A minibinder against a Eubacteriales response regulator transcription factor

Target sequence: MLKQRIKAVLRRTNLVDNELFVYEDITIDFNKMDVKKNGITIKLTAKEYRLLELLVKNSGQVLTRRTIPEKLWDTDGNFVDENALNVNIRRLRKKIEDDSKNPKYIITVFSIGYTWGKTS

Starting binder: SSADYNRMFSLALKLNSAIRAGDVEESGRLIRLMREAFREIEAGGGRRPIEMFREMLRAARKAYLRLRRRKAAQ

Predicted structure:
Amino acid sequence: MLKQRIKAVLRRTNLVDNELFVYEDITIDFNKMDVKKNGITIKLTAKEYRLLELLVKNSGQVLTRRTIPEKLWDTDGNFVDENALNVNIRRLRKKIEDDSKNPKYIITVFSIGYTWGKTS
Amino acid sequence: SSADYNRMFSLALKLNSAIRAGDVEESGRLIRLMREAFREIEAGGGRRPIEMFREMLRAARKAYLRLRRRKAAQ
Repeated sequence: MLKQRIKAVLRRTNLVDNELFVYEDITIDFNKMDVKKNGITIKLTAKEYRLLELLVKNSGQVLTRRTIPEKLWDTDGNFVDENALNVNIRRLRKKIEDDSKNPKYIITVFSIGYTWGKTS
Repeated sequence: SSADYNRMFSLALKLNSAIRAGDVEESGRLIRLMREAFREIEAGGGRRPIEMFREMLRAARKAYLRLRRRKAAQ
């Protein structure tokens, strides 16, 4: 058994304190990729989940419309346009917002990008 | 520099919050601060992010004017 494989398992075990993110009625278990709204599991596509995870893990920051696709979809060096981002933001809002036309979780910051949650 | 960019982002977040709260007075104050911060970014000579911030400021002003119109109609 490779020493590196054993160290990776031990490191993961030591780092896996089940990190639950809780914000208002949203709960995310990052280890299981499980998202709940008001205690009810929400089914997200892989792209929707990765987008949610990116926003939540960068809470308090504005993620630009340029940076988000680079982190999520440009893994093969392919150019990813802003229309794909808009579609995935809209779909994600429909699943986690109480009113997707007046969002309180995924906040648009003018023409520049998105941030998680209320800012103040 | 990077400090100028961070200040601009911080002001944008505060403005977004003030607009959502319907606070016309604070929103107007923040628009003025964002214009000042943008002028500092322009004076710094960086080219690539200037268009992004100019577009942001234009959109921010549009949102502020919409809020001001709504409140004036009360």

All structures and outcomes here are computed, so a better or worse design reflects a prediction rather than a measured affinity.

Trial 1. The starting design, our first reference, receives Arg20→Phe and Met52→Leu. Arg20, in the binder's first helix, hydrogen-bonds to the backbone of target Pro103, while Met52, in the third helix, rests against target Ile112. The pair likely makes a looser binder, and the variant cannot be placed reliably. Phenylalanine cannot donate arginine's hydrogen bond, though either mutation could be responsible.

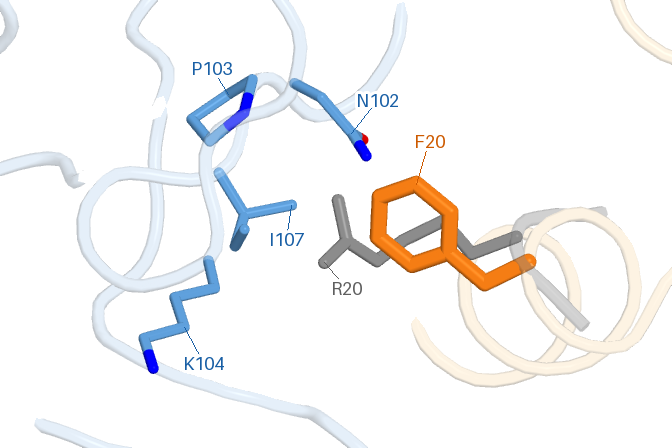
Arg20→Phe overlaid on the reference pose near target Pro103 and Ile107, with the old side chain gray, the new one orange and target residues blue. Dashes in these pictures mark polar contacts in a single prediction; some don't hold up in repeat predictions, and the text doesn't count them.

Trial 2. Met52→Tyr and Ala60→Val alter two third-helix residues that touch target Ile112 and Phe110, respectively. For this pair, the model expects binding to fall. No dependable pose emerges. A rigid ring and a branched side chain may fit less easily than flexible methionine and small alanine.

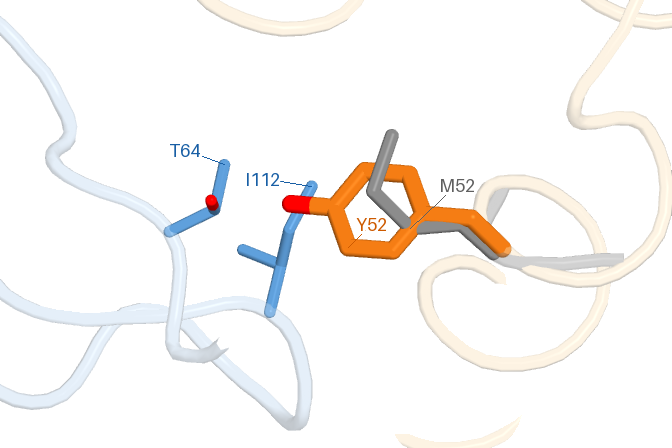
Met52→Tyr overlaid on the reference pose, with target Thr64 and Ile112.

Trial 3. Leu13→Ser comes with Ala59→Arg. Leu13, in the first helix, contacts target Val62, Thr115 and Thr119 and makes a backbone hydrogen bond with Thr119; Ala59 lies against target Phe110. With these mutations the predicted complex weakens, and its geometry becomes uncertain. Serine probably gives up useful nonpolar surface, and arginine may crowd the ring.

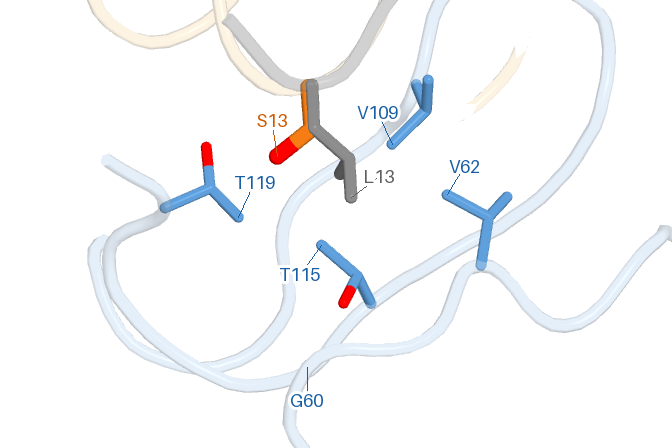
Leu13→Ser overlaid on the reference pose, near target Val62, Thr115 and Thr119.

Trial 4. Asn16→Val and Ala59→Leu change two neighbors of target Phe110, of which Asn16 also hydrogen-bonds to the backbone of target Thr108. The binder is now predicted to bind less readily, with no trustworthy placement. Valine cannot keep that bond, and simply adding hydrocarbon around the ring does not seem to help.

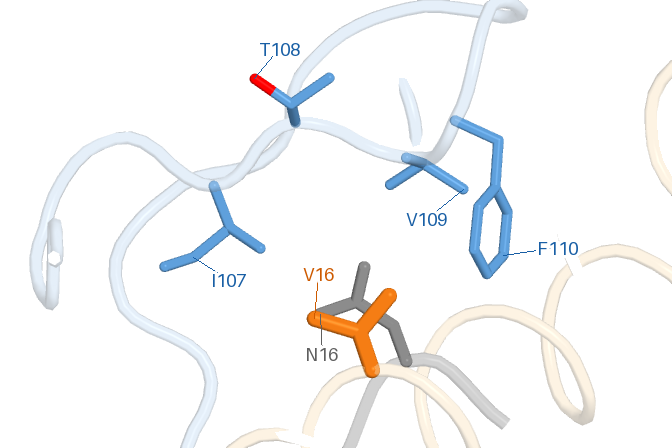
Asn16→Val beside target Ile107, Thr108, Val109 and Phe110.

Trial 5. Phe9→Tyr is paired with Ala60→Val. Phe9, in the first helix, leans on target Thr64 and Ile112, and Ala60 on target Phe110. Predicted engagement of the target wanes, and the pose is unresolved. Valine at 60 is shared with trial 2, which makes it a suspect, but the added hydroxyl could also matter.

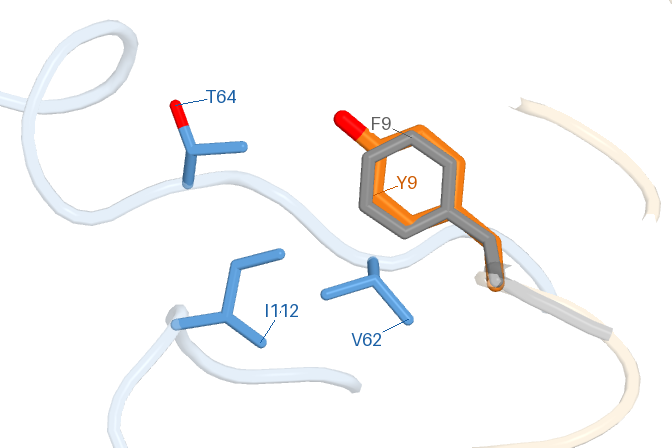
Phe9→Tyr overlaid on the reference pose, with target Val62, Thr64 and Ile112.

Trial 6. Ala59→Ile and Ala60→Trp enlarge both adjacent alanines that touch target Phe110. Against the reference, the computed result is worse. There is no reliable structure to inspect, but so much bulk could plausibly hold the third helix away from the target.

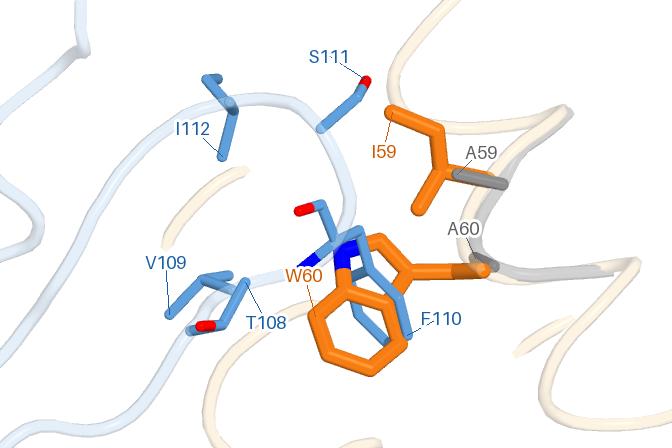
Ala59→Ile and Ala60→Trp overlaid on the reference pose, near target Phe110, Ser111 and Ile112.

Trial 7. Ala59→Asn and Ala63→Glu put polar side chains on successive turns of the third helix, where both alanines contact target Phe110. Together they likely make a much tighter binder, which becomes the reference. Both new residues still touch the ring, and Asn59 adds a hydrogen bond to the Phe110 backbone. Binder Ser17 now meets target Thr119, while Leu13 loses both its packing and its hydrogen bond there. Pairing ring contact with a directional bond may fix the helix in place, though the credit belongs to both mutations jointly.

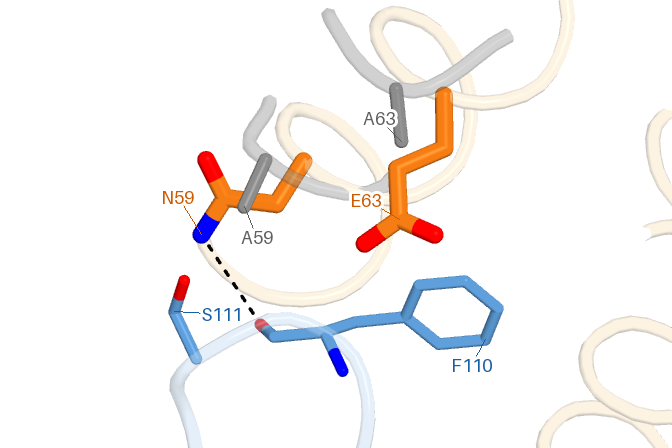
Ala59→Asn and Ala63→Glu with target Phe110 and Ser111.

Trial 8. Next come Phe9→Ile and Glu63→Ser. In the new reference, Phe9 contacts target Val62 and Thr64, and Glu63 lies along target Phe110. Here the model expects binding to fall sharply, and it finds no convincing pose. Serine may be too short to cover the ring as glutamate does, but the pairing leaves the cause open.

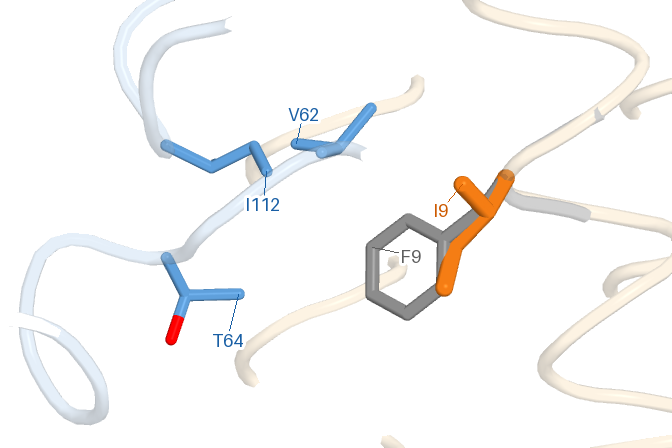
Phe9→Ile overlaid on the reference pose, with target Val62, Thr64 and Ile112.

Trial 9. Leu13→Ile and Met56→Ile change a contact with target Val62 and Thr115 and a third-helix contact spanning target Phe110 and Ile112. The modelled complex weakens greatly and loses its defined arrangement. Isoleucine branches close to the backbone, so at 56 it may lack the reach and flexibility to span both target residues.

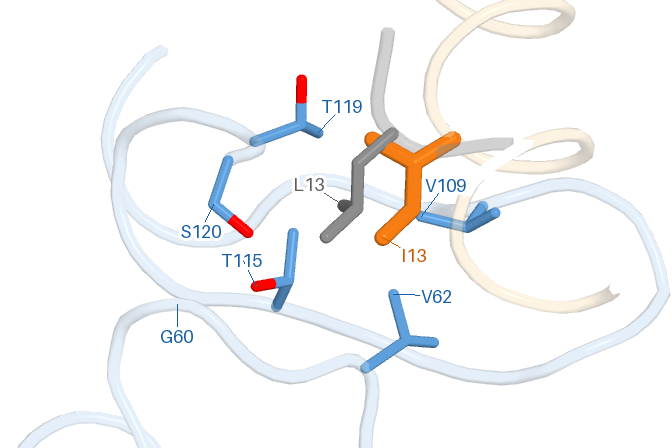
Leu13→Ile near target Val62, Val109, Thr115 and Thr119.

Trial 10. Asn16→Glu and Asn59→Phe replace two asparagines that touch target Phe110, including the one, Asn59, bonded to its backbone. The binder is now expected to bind far less readily and cannot be positioned with confidence. Phenylalanine offers no side-chain hydrogen bond, and a negative charge at 16 may be an additional burden.

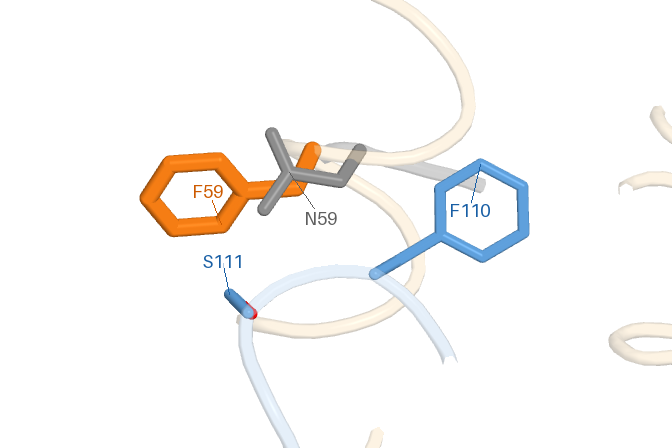
Asn59→Phe with target Phe110 and Ser111.

Trial 11. Asn16→Arg and Ser17→Asp alter first-helix neighbors that contact target Phe110 and Thr119, respectively. Predicted engagement persists about unchanged, so the reference stays. Arg16 keeps Phe110 and also reaches target Ile107, Asp17 touches target Lys118, and Asn59 loses its bond to the Phe110 backbone. The gains and losses may cancel, and that particular bond appears dispensable in this setting.

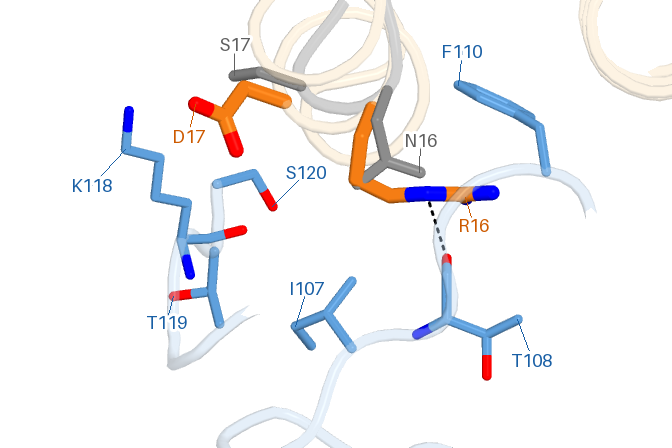
Arg16 and Asp17, from Asn16→Arg and Ser17→Asp, near target Ile107, Phe110, Lys118 and Thr119.

Trial 12. Arg48→Trp accompanies Glu63→Trp. Arg48, in a binder loop, touches the like-charged target Arg66, and Glu63 contacts target Phe110. Relative to the reference, the prediction is far worse, with no credible pose. Removing the repulsion ought to help, so the cost may lie in accommodating a large indole at either site.

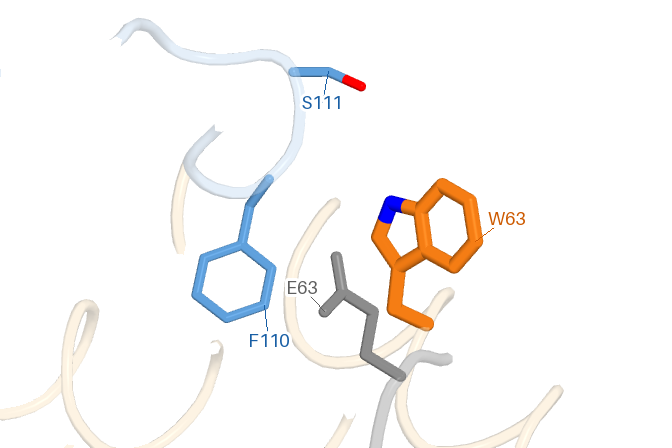
Glu63→Trp with target Phe110 and Ser111.

Trial 13. Met56→Ile and Ala60→Tyr both face target Phe110, with Met56 also touching target Ile112. They likely make a much looser binder, whose placement is uncertain. Every enlargement of Ala60 has accompanied a loss, suggesting little room there, although Ile56 was also present in trial 9.

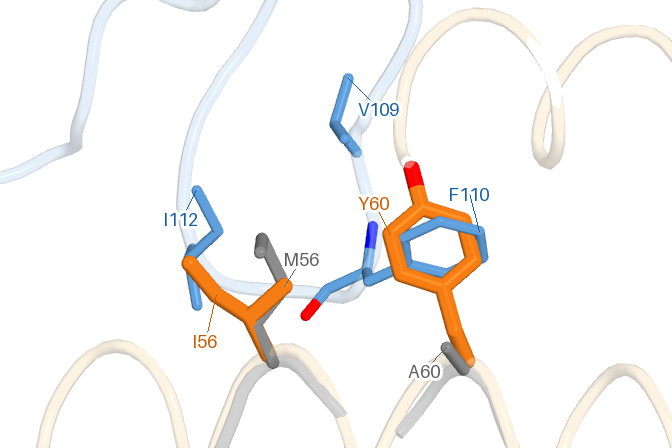
Met56→Ile and Ala60→Tyr overlaid on the reference pose, with target Val109, Phe110 and Ile112.

Trial 14. Leu13→Met changes the contact with target Val62 and Thr115, while Glu63→Ala restores the original residue beside target Phe110. The model expects binding to drop steeply and settles on no firm pose. Asn59 is still present, so it cannot sustain the earlier gain in this combination. As in trial 8, a short residue at 63 may leave the ring poorly covered.

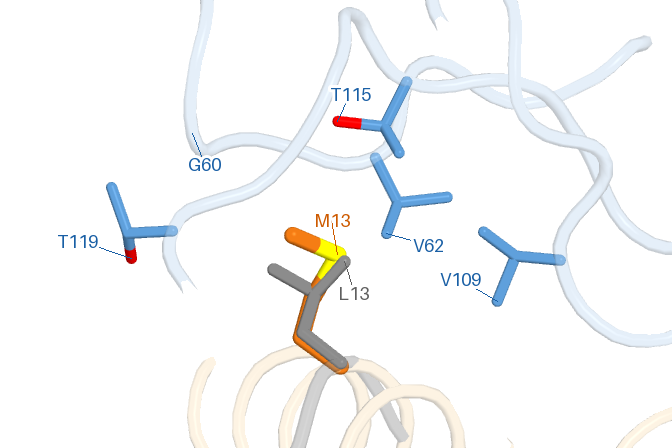
Leu13→Met near target Val62, Val109, Thr115 and Thr119.

Trial 15. Phe9→Ile and Leu13→Ile now come together, one helical turn apart. Both old residues touch target Val62, with Phe9 also on Thr64 and Leu13 on Thr115. The predicted complex strengthens greatly, and this variant becomes the reference. The pose shifts, putting Ile9 against target Val62 and Val109, and Ile13 against target Ile107, Val109 and Thr119. Binder Ala12 trades packing on Phe110 for a backbone-to-backbone hydrogen bond with it, Asn16 gains contact with target Thr108, and Phe53 reaches target Ile112. Ser17 leaves Thr119, and Arg48 no longer sits near the charge of target Arg66. The compact isoleucines probably let the first helix seat better on the target strand. Each appeared in a losing pair, in trials 8 and 9, so either they need each other or their earlier partners caused those losses.

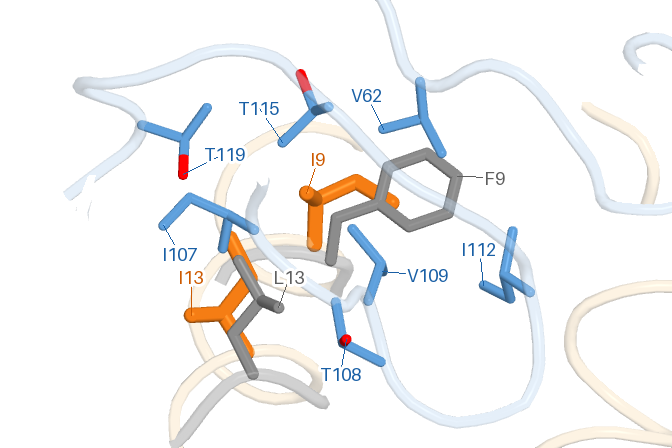
Phe9→Ile and Leu13→Ile, with the old binder overlaid on the new pose, near target Val62, Ile107, Val109 and Thr119.

Trial 16. Ala12→Leu and Ile13→Tyr change the residue backbone-bonded to target Phe110 and its neighbor on target Ile107, Val109 and Thr119. The binder is now predicted to bind much less readily, and its orientation is unclear. Larger side chains may prevent the close approach that a bond between backbones requires.

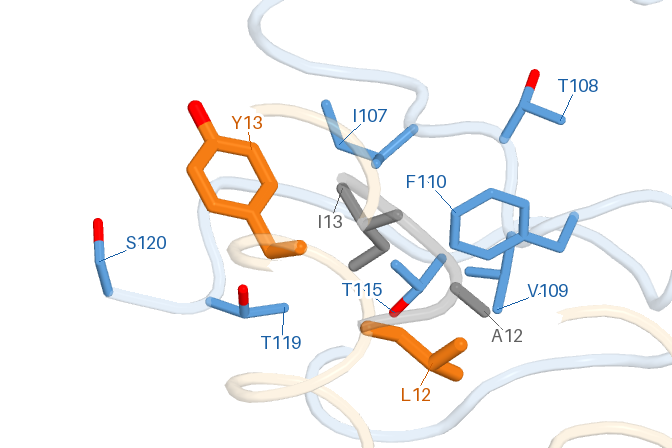
Ala12→Leu and Ile13→Tyr near target Ile107, Val109, Phe110 and Thr119.

Trial 17. Ile13→Val trims the contact with target Ile107, Val109 and Thr119, while Asn16→Leu replaces an amide lying against target Thr108 and Phe110. Computed engagement wanes markedly, leaving no reliable pose. Valine may underfill its site, and leucine may suit position 16 less well than asparagine or arginine, which can both donate hydrogen bonds.

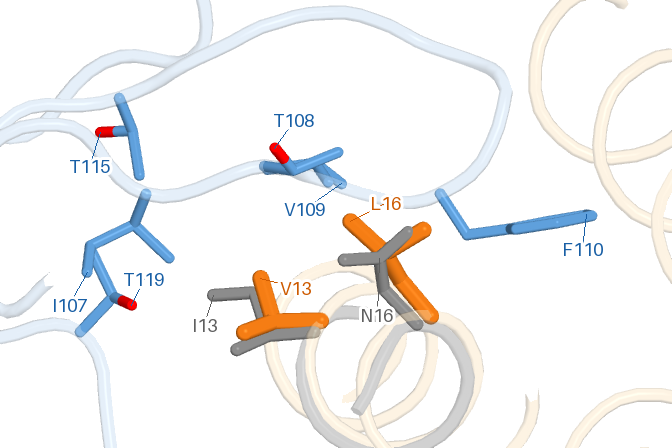
Ile13→Val and Asn16→Leu overlaid on the reference pose, near target Ile107, Thr108, Val109 and Phe110.

The best design is that of trial 15, carrying Phe9→Ile, Leu13→Ile, Ala59→Asn and Ala63→Glu. It is predicted to bind far better than the start, with a confidently modelled interface.

Final binder: SSADYNRMISLAIKLNSAIRAGDVEESGRLIRLMREAFREIEAGGGRRPIEMFREMLRNARKEYLRLRRRKAAQ

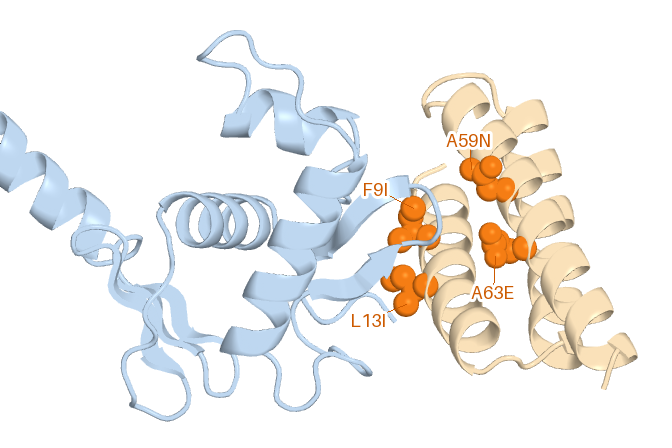
The final complex, with the target pale blue, the binder pale orange and the side chains that differ from the start as orange spheres.

The predictions favor a binder that surrounds target Phe110 with two helices. Leu15, Asn16 and Ile19 approach it from the first, and Met56, Asn59, Ala60 and Glu63 from the third. The preferred arrangement has a small residue at 60, a longer polar one at 63 and an amide at 59, which in the final model hydrogen-bonds to target Ser111. Position 16 takes asparagine, or arginine when paired with Asp17.

The neighboring nonpolar surface favors isoleucines together at binder positions 9 and 13, covering target Val62, Ile107 and Val109, with small Ala12 bonded to the Phe110 backbone. Met52, Phe53 and Met56 cover target Ile112. The predictions discourage bulk at 12 and 60, large hydrophobic residues at 59, aliphatic residues at 16, isoleucine at 56, and shrinking Glu63 or replacing it with tryptophan. All were tested in pairs, so these warnings apply most firmly to the combinations tried.